# Fitting a nanobody to a DUF302 domain

The site on this bacterial DUF302 domain-containing protein posed a problem of mixed chemistry. Methionines, prolines and aromatic rings offered greasy surface, but acidic and basic side chains lay among them, so a binder had to cover the one without stranding the other. The binder here was a 112-residue nanobody. All structures and binding effects below came from computation, and none was measured.

Target sequence: MRLYLLEDFTSDQITAITSRLNEMELAGAMEGIYWLPCPQELLSDVQKDHTEECGPHCMAVEINGTELRMELLVRARNKLRCECVSYASPELRAHMIKYIDDMLTELDIYV

Starting nanobody: EVQLVESGGGLVQAGGSLRLSCVASGITISYRIMAWYRQPPGNERDWVATIWFKSTDDADSVKGRFTVSRDNAKNTLYLQMNSLEPEDTATYYCWDEWKQIWGQGTLVTVSS

The two are predicted to dock like this:
């Protein structure tokens, strides 16, 4: 498993992060799970070809206690199992990590 | 109902500037991943620039010339295009990553 893990948030920080993710309408069906969309231009060719049927493509973000965890696996929102589900390229994972870091900076949270 | 409406296209001389607007309704564009794409005549739709929070990324072909921004109070996404070249001639589209919604497009023609 490859993931981006941030720990030791305060309760107020977790509340701010969760509120922002809810404002972005990213909440999944399970409590504490959010779907962060992957930019179309950084997807693999297979993922791009599958966007209409399987997409949008996203990464799962879990808020659990005082932790934020983002699995670097690109998932398809409309298909659980497919060849388009694969770990992100170096460029895509760097972008998604920066997306999380930029969200935290907007909230004045420095880790 | 989510809608994205582009405007501001037109005919401009090479070396000129133009600012495109994309007004959103049915969604609040704050914090969302939004993008501009363009489709040159007879070609496929190409990525131009993306914005999220205060961060942006843009295609190499427009780097340093185009700037994406947004005005949250007006719920509007912008594309400032400077130093326009005839190769920038295209229909420009606004895009929301999560809803996967396109606008209708606005035509930009750059004459030499």
């Amino acid at each position: 498993m490859r993931l981006y893990l941030l720990e030791d948030f305060t309760s107020d920080q977790i509340t701010a992060i969760t509120s922002r993710l809810n404002e972005m309408e990213l909440a999944g069906a399970m409590e504490g799970i959010y779907w962060l969309p992957c930019p179309q231009e950084l997807l693999s060719d297979v993922q791009k070809d599958h966007t209409e049927e399987c997409g949008p493509h996203c990464m799962a973000v879990e808020i659990n206690g005082t932790e934020l965890r983002m699995e670097l696996l690109v998932r398809a929102r409309n298909k659980l199992r497919c060849e388009c589900v694969s770990y992100a390229s170096p460029e895509l994972r760097a972008h998604m990590i920066k997306y999380i870091d930029d969200m935290l900076t907007e909230l004045d949270i420095y880790v | 109902e989510v809608q994205l409406v582009e405007s501001g296209g037109g005919l401009v001389q090479a070396g000129g500037s133009l600012r495109l607007s994309c007004v959103a309704s049915g969604i609040t564009i704050s914090y969302r991943i939004m993008a501009w794409y363009r489709q040159p005549p007879g070609n496929e739709r190409d990525w131009v620039a993306t914005i999220w929070f205060k961060s942006t990324d843009d295609a190499d072909s427009v780097k340093g010339r185009f700037t994406v921004s947004r005005d949250n109070a007006k719920n509007t996404l912008y594309l400032q295009m400077n130093s326009l070249e005839p190769e920038d001639t295209a229909t420009y589209y606004c895009w929301d990553e999560w809803k996967q919604i396109w606008g209708q497009g606005t035509l930009v023609t750059v004459s030499s």

Numbering runs sequentially along each chain and follows no antibody scheme. Residues belong to the binder unless marked as the target's. Each step changed the running best, which began as the starting nanobody, and was compared with it.

## CDR1 and CDR2 against the target's helices

Step 1 was R32L+S55D. R32 in CDR1 only grazed target M24 and E25, while S55 in CDR2 hydrogen-bonded to target D102. Predicted affinity after the pair was sharply reduced, and no reliable complex emerged. An aspartate beside target D102 would plausibly be repelled, though losing the arginine could also have mattered.

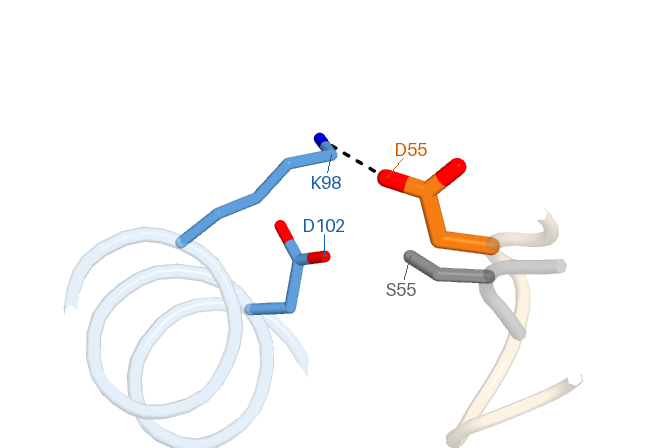
S55D beside target K98 and D102, with the old side chain gray, the new one orange and target residues blue. Dashes in these pictures mark polar contacts in a single prediction; only those that persist from model to model count as bonds in the text.

Step 2 was Y31F+R32N. Y31 lay against target R20 and M24, and its backbone hydrogen-bonded to target Y99; R32 sat at the edge of the contact. The pair was expected to lower affinity greatly. The model could not place this binder with confidence, so the missing hydroxyl and the missing charge both remained suspects.

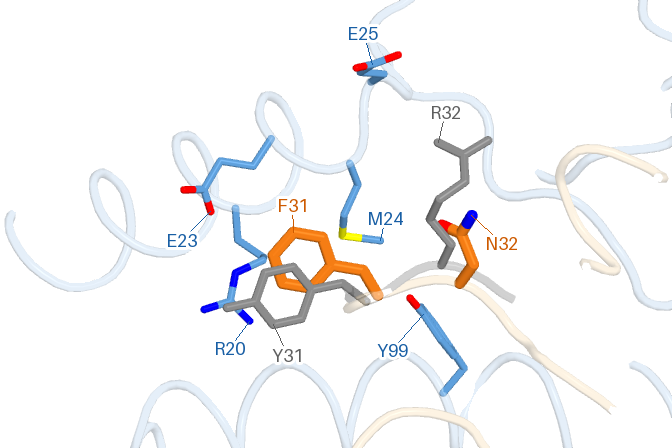
Y31F+R32N near target R20, M24, E25 and Y99.

Step 3, Y31W+W52F, combined a larger ring at 31 with a replacement for W52, which rested on target H95, K98 and Y99 and hydrogen-bonded to target D102. The variant was predicted to bind much worse, and its position was uncertain. Phenylalanine could not donate that hydrogen bond, but crowding by W31 was also a possible cause.

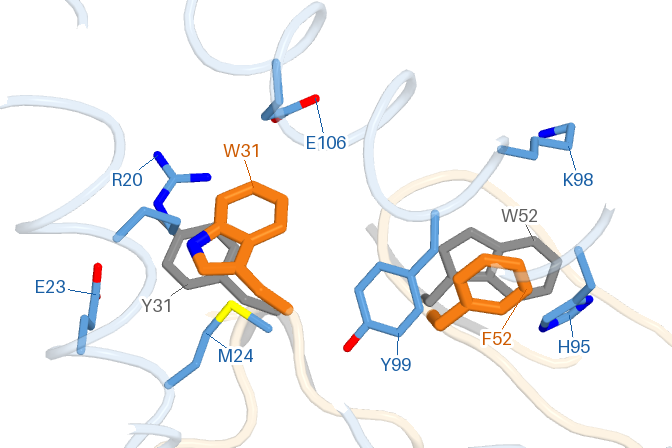
Y31W+W52F near target R20, M24, H95, K98 and Y99.

Step 4, Y31A+W52N, removed the same two rings, one facing target M24 and the other target H95. Modelled affinity fell steeply, with no dependable binding geometry. Giving up so much nonpolar surface at once was a likely reason.

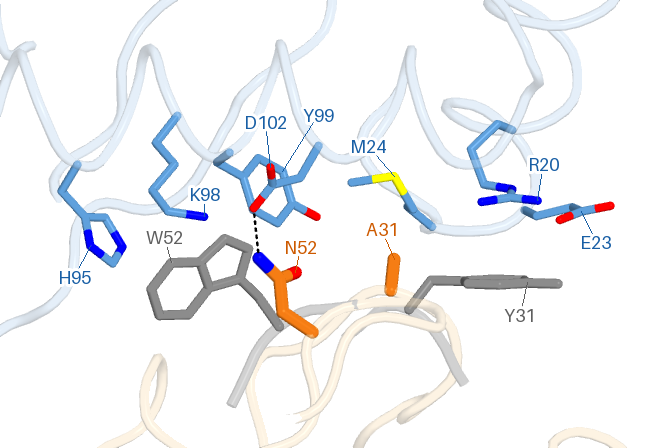
Y31A+W52N near target R20, M24, H95, Y99 and D102.

Step 5 was F53L alone. This CDR2 ring lay across target M24, Y99, D102, M103 and E106. The change was expected to lower affinity, and it left no trustworthy complex to inspect. A branched leucine may have fitted this helical surface less well than a flat ring.

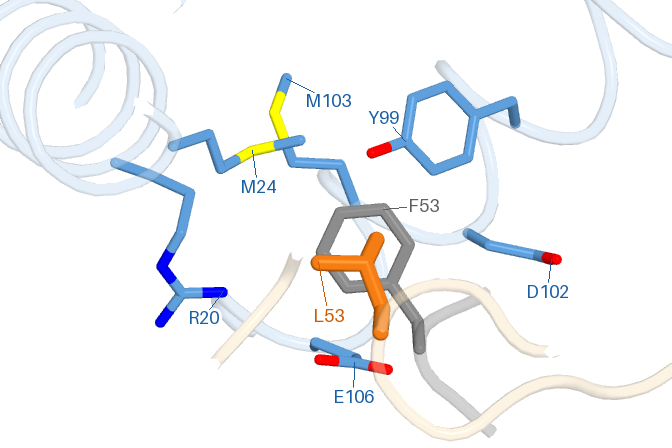
F53L among target M24, Y99, D102, M103 and E106.

Step 6, Y31N+F53W, altered two rings that shared target M24. The variant bound far worse in the prediction and found no convincing orientation. Asparagine may have covered too little or tryptophan demanded too much room; the pairing could not distinguish these.

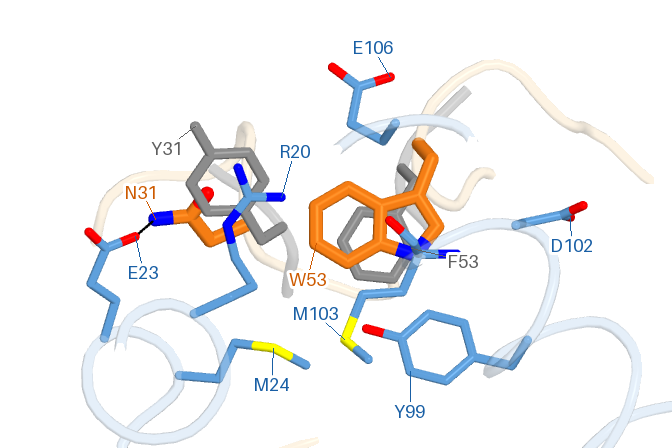
Y31N+F53W around target R20, M24, Y99 and M103.

Step 7 was I33T+S55A. I33 in CDR1 leaned on target Y99, and S55 held its hydrogen bond to target D102. Predicted affinity was essentially unchanged. T33 only brushed target Y99, and A55 did the same to target K98 and D102. In CDR3, W98 gained target M24 as F53 lost it, while giving up target W35 and a hydrogen bond to the target E25 backbone. The serine's bond therefore looked dispensable, but the running best stayed as it was.

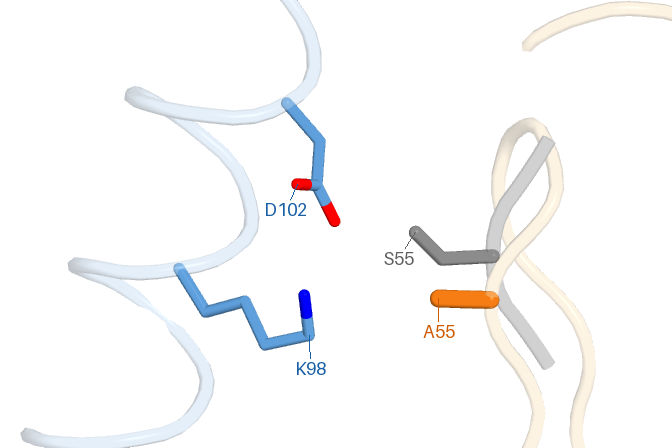
S55A beside target K98 and D102.

## CDR3 and CDR1

Step 8 was R32H+Q100K. R32 skimmed target M24 and E25, and Q100 in CDR3 sat against target P56. The pair was expected to weaken binding, and the complex was too uncertain to read. A proline offered a lysine's charge no partner, although the change at 32 could equally have been responsible.

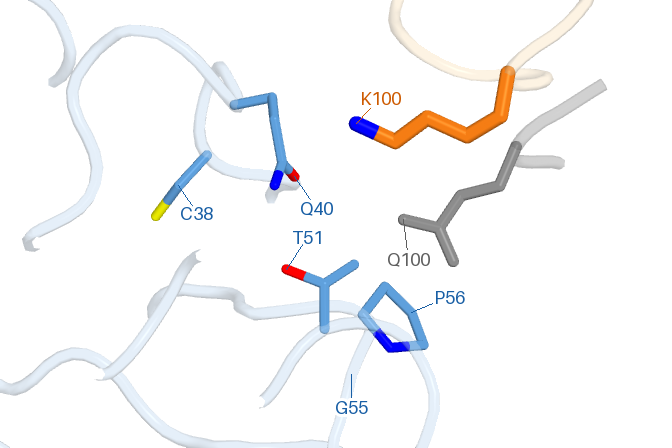
Q100K near target T51, G55 and P56.

Step 9, R32N+Q100N, shortened the same two side chains, by target M24 and P56 respectively. The variant was predicted to bind much worse, again without a settled placement. Every replacement of R32 so far had accompanied a loss, which its faint contacts did not explain. It might have supported the loop's shape, but it was never changed alone.

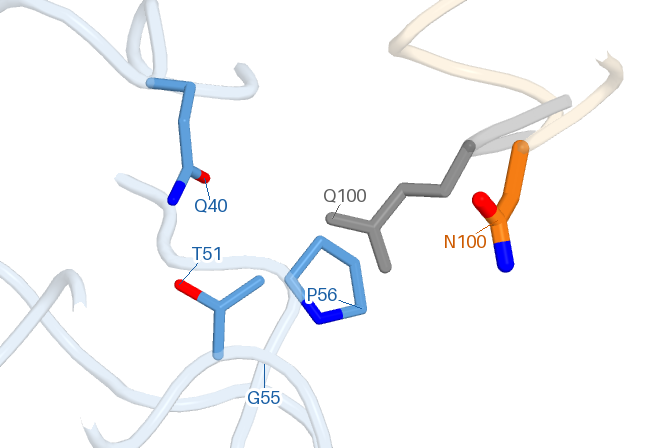
Q100N near target Q40, T51 and P56.

Step 10 was Y31H+E97Q. Y31 covered target R20 and M24. E97 in CDR3 touched target P39 and hydrogen-bonded to the target Q40 backbone, with its charge close to that of target E41. Computed affinity improved, and this became the running best.

H31 kept both packing partners, though not the backbone bond to target Y99. Q97 stayed on target P39 and hydrogen-bonded to the target C38 backbone. W95 reached target Q40, W98 reached target C58, and D57 now lay near target E41, acid beside acid. Relief of repulsion at 97 was a reasonable explanation, since glutamine keeps glutamate's shape without its charge, but histidine may have contributed too.

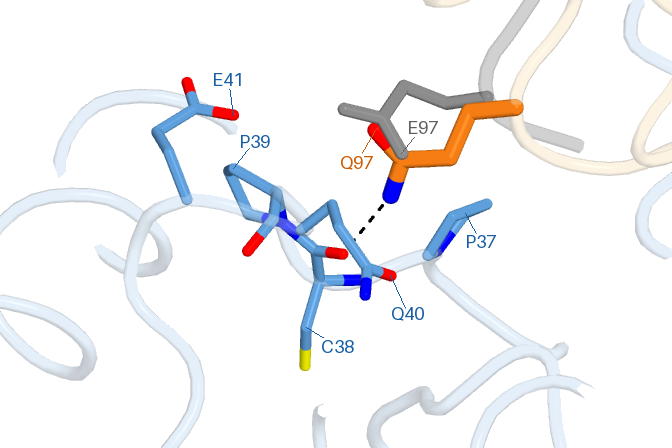
E97Q beside target C38, P39, Q40 and E41.

Step 11, H31Q+Q97D, replaced the ring on target R20 and M24 and the amide bonded to target C38. The pair was expected to cut affinity severely, and no credible complex was found. Aspartate probably brought back the repulsion near target E41 and could not donate a hydrogen bond, while the lost ring may have added to the cost.

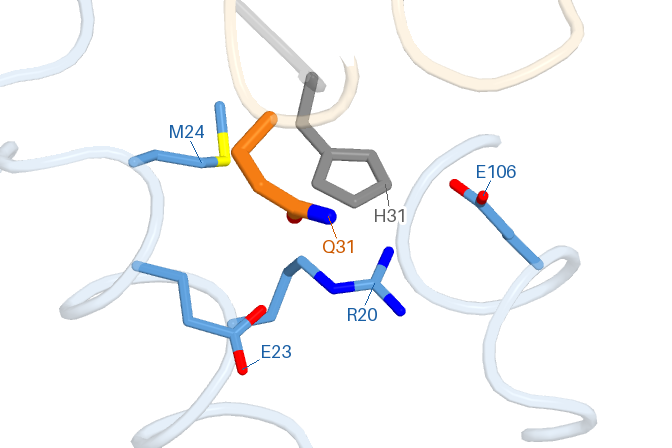
H31Q near target R20, M24 and E106.

## Along the target helix from H95 to E106

Step 12 was K54R+S55T in CDR2. K54 hardly reached target E106, and S55 hydrogen-bonded to target D102. The variant was modelled as a weaker binder. R54 stayed just as marginal, and T55 bonded to target K98 instead. Q100 gained a hydrogen bond to the target T51 backbone, but F53 lost target M24. A small shift of the loop was possible, though these contacts gave no clear cause.

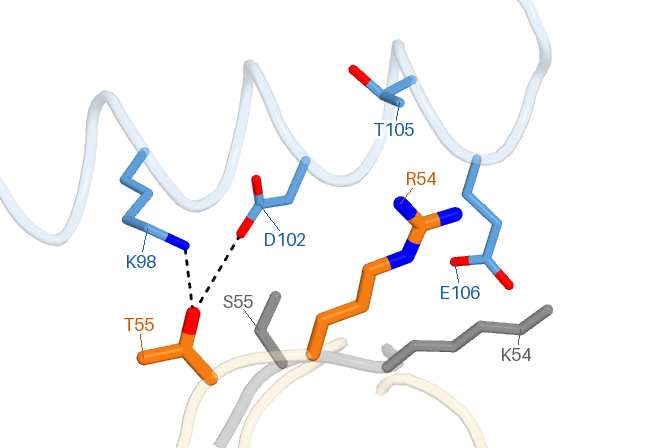
K54R+S55T near target K98, D102 and E106.

Step 13 was H31K+W52Y. H31 lay on target R20 and M24, and W52 now lay on target H95 and Y99. Predicted affinity was reduced. K31 retained only target M24, while Y52 touched target P39 and H95. Q100 again bonded to the target T51 backbone, but S55 lost its bond to target D102 and K99 its salt bridge with target E25. Placing lysine near target R20 may have been unfavorable, though tyrosine's share was unknown.

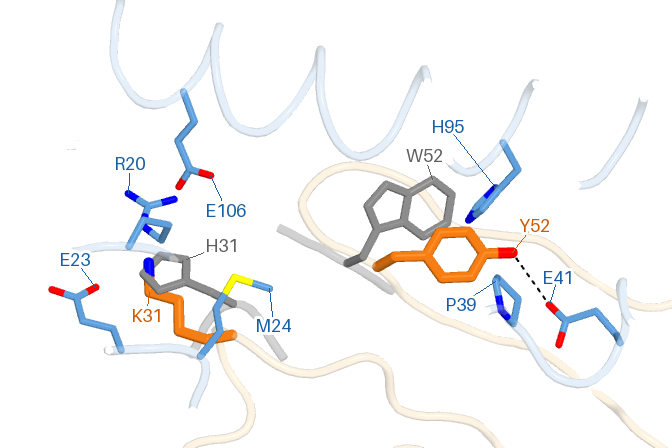
H31K+W52Y near target R20, M24, P39 and H95.

Step 14 was F53N, replacing a ring that contacted target R20, M24, Y99, M103 and E106. This was expected to leave affinity about intact. N53 traded all that packing for a hydrogen bond to target E106, which perhaps compensated in a way leucine could not have in the earlier background. The running best kept F53.

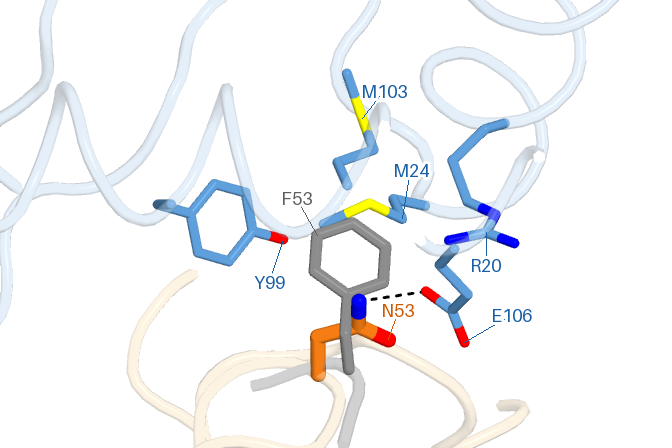
F53N near target M24, Y99, M103 and E106.

Step 15 was W52T, on its own, at the contact with target H95 and Y99. The variant bound worse by prediction. T52 still touched both, and I33 moved from target Y99 to target P39 while Q97 gained target Q40. However, F53 lost target M24 and S55 its bond to target D102. A short, partly polar side chain may have filled the space poorly and let its neighbors shift.

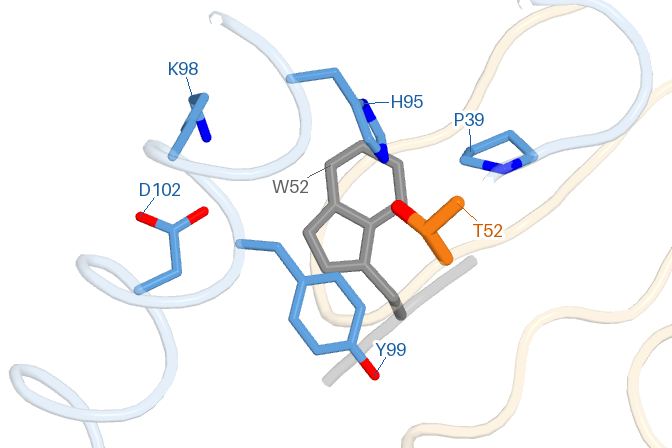
W52T near target P39, H95 and Y99.

Step 16 was I33W+S55A. I33 sat between target P37 and Y99, and S55 was bonded to target D102. Computed affinity dropped heavily, leaving no reliable structure. Since S55A had been tolerated alongside I33T, the likelier culprit was a tryptophan too bulky for that gap.

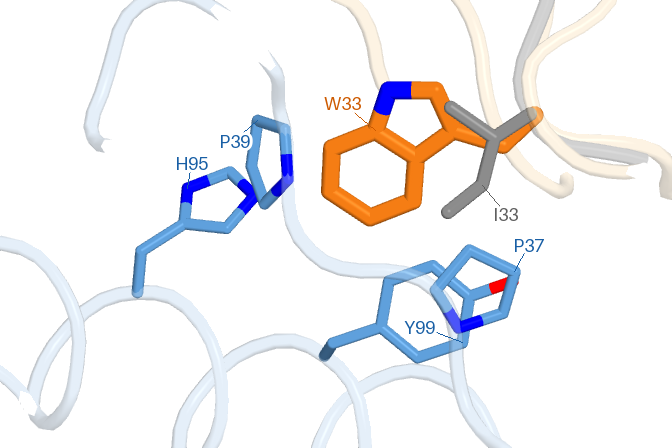
I33W among target P37, P39, H95 and Y99.

## Around target P39, E41 and P56

Step 17 was D57L+Q100M. D57 in CDR2 held its negative charge near target E41, and Q100 rested on target P56. The pair was expected to raise affinity and became the running best.

L57 settled against target E41 and L42, and M100 against target T51 and P56. I33 and W52 gained target P39, Q97 gained target Q40, and S55 let go of target D102. Removing a repulsion and adding nonpolar contact both made chemical sense, but neither change was tested separately.

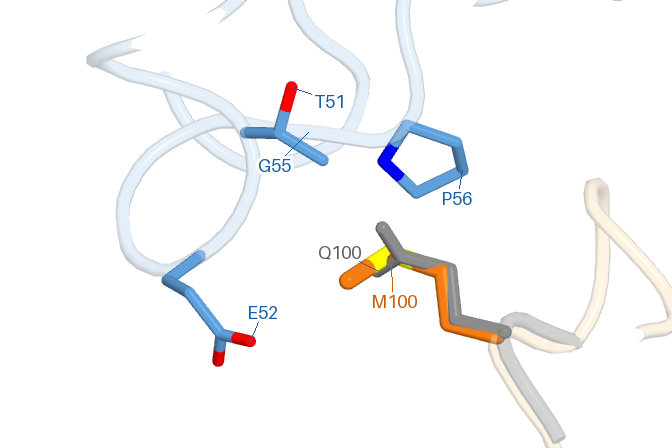
Q100M near target T51, G55 and P56.

Step 18 was W52L. The tryptophan by now contacted target P39, H95 and Y99. The variant was predicted to bind far better and took over as the running best.

L52 itself touched only target H95, but K54 met target D102 and Q97 spread onto target P37 and C38. S55 lost a hydrogen bond to target K98, W95 left target Q40, and the K99 salt bridge with target E25 disappeared. Leucine perhaps let the surrounding loops seat more closely while offering more nonpolar bulk than threonine, although threonine had been tried before the changes at 57 and 100.

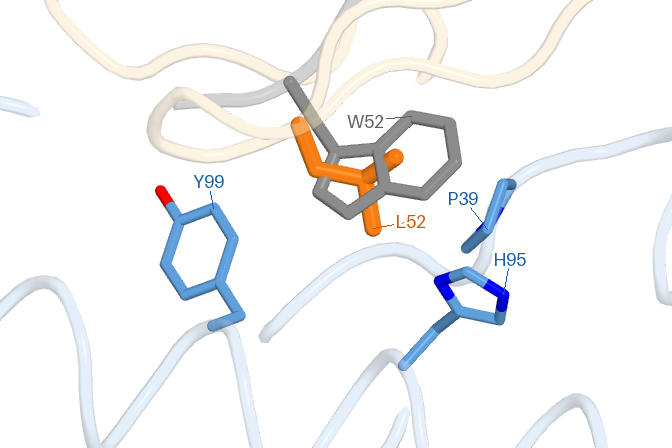
W52L near target P39, H95 and Y99.

Step 19 was F53Y+M100W. F53 lay on target Y99, D102, M103 and E106, and M100 on target G55 and P56. Predicted affinity stayed about the same. Y53 kept the ring's contacts and added hydrogen bonds to target R20 and E106, while W100 touched target T51 instead. W95 regained target Q40, the W98 backbone bonded to target R77, and the K99 salt bridge returned. Yet Q97 lost target P37, C38 and a hydrogen bond to target Q40. Gains and losses apparently cancelled, and the pair was not kept.

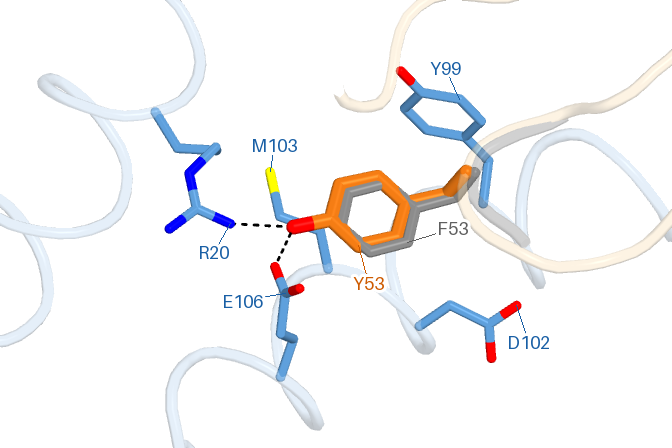
F53Y near target R20, Y99, M103 and E106.

## What this target wants from a binder

The best design overall came from step 18 and carried Y31H+W52L+D57L+E97Q+Q100M. Its modelled interface was confident, and it was predicted to bind far better than the start.

Final nanobody: EVQLVESGGGLVQAGGSLRLSCVASGITISHRIMAWYRQPPGNERDWVATILFKSTLDADSVKGRFTVSRDNAKNTLYLQMNSLEPEDTATYYCWDQWKMIWGQGTLVTVSS

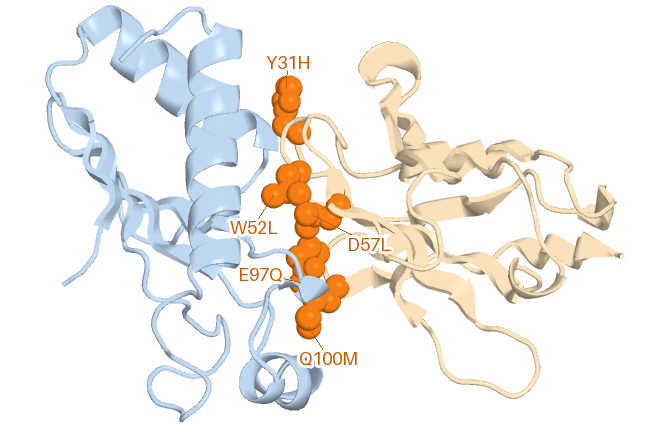
The whole final complex, with the target pale blue, the binder pale orange and side chains that differ from the start as orange spheres.

In CDR3, the predictions favored a neutral amide at 97, hydrogen-bonding to target C38 and Q40, and a flexible nonpolar side chain at 100 over target G55 and P56. W98 spanned target L26, W35, P37, P56, C58 and R77, though it was never varied.

In CDR2, they favored leucine at 52 against target H95, the only improvement isolated to one change, and leucine at 57 against target L42 and H95. Position 53 accepted phenylalanine on target Y99 and M103, or a side chain able to bond to target E106. The serine bond at 55 appeared optional.

In CDR1, they favored histidine at 31, which in the final model packed against target R20 and M24 and hydrogen-bonded to target R20 and E106. Arginine at 32, by then bonded to the target M24 backbone, looked worth keeping, as did a modest side chain at 33.

The designs predicted to do best avoided acids near target E41 and D102, great bulk at 33, a short polar residue at 52 and leucine at 53. Most of these warnings came from paired changes and remained inferences.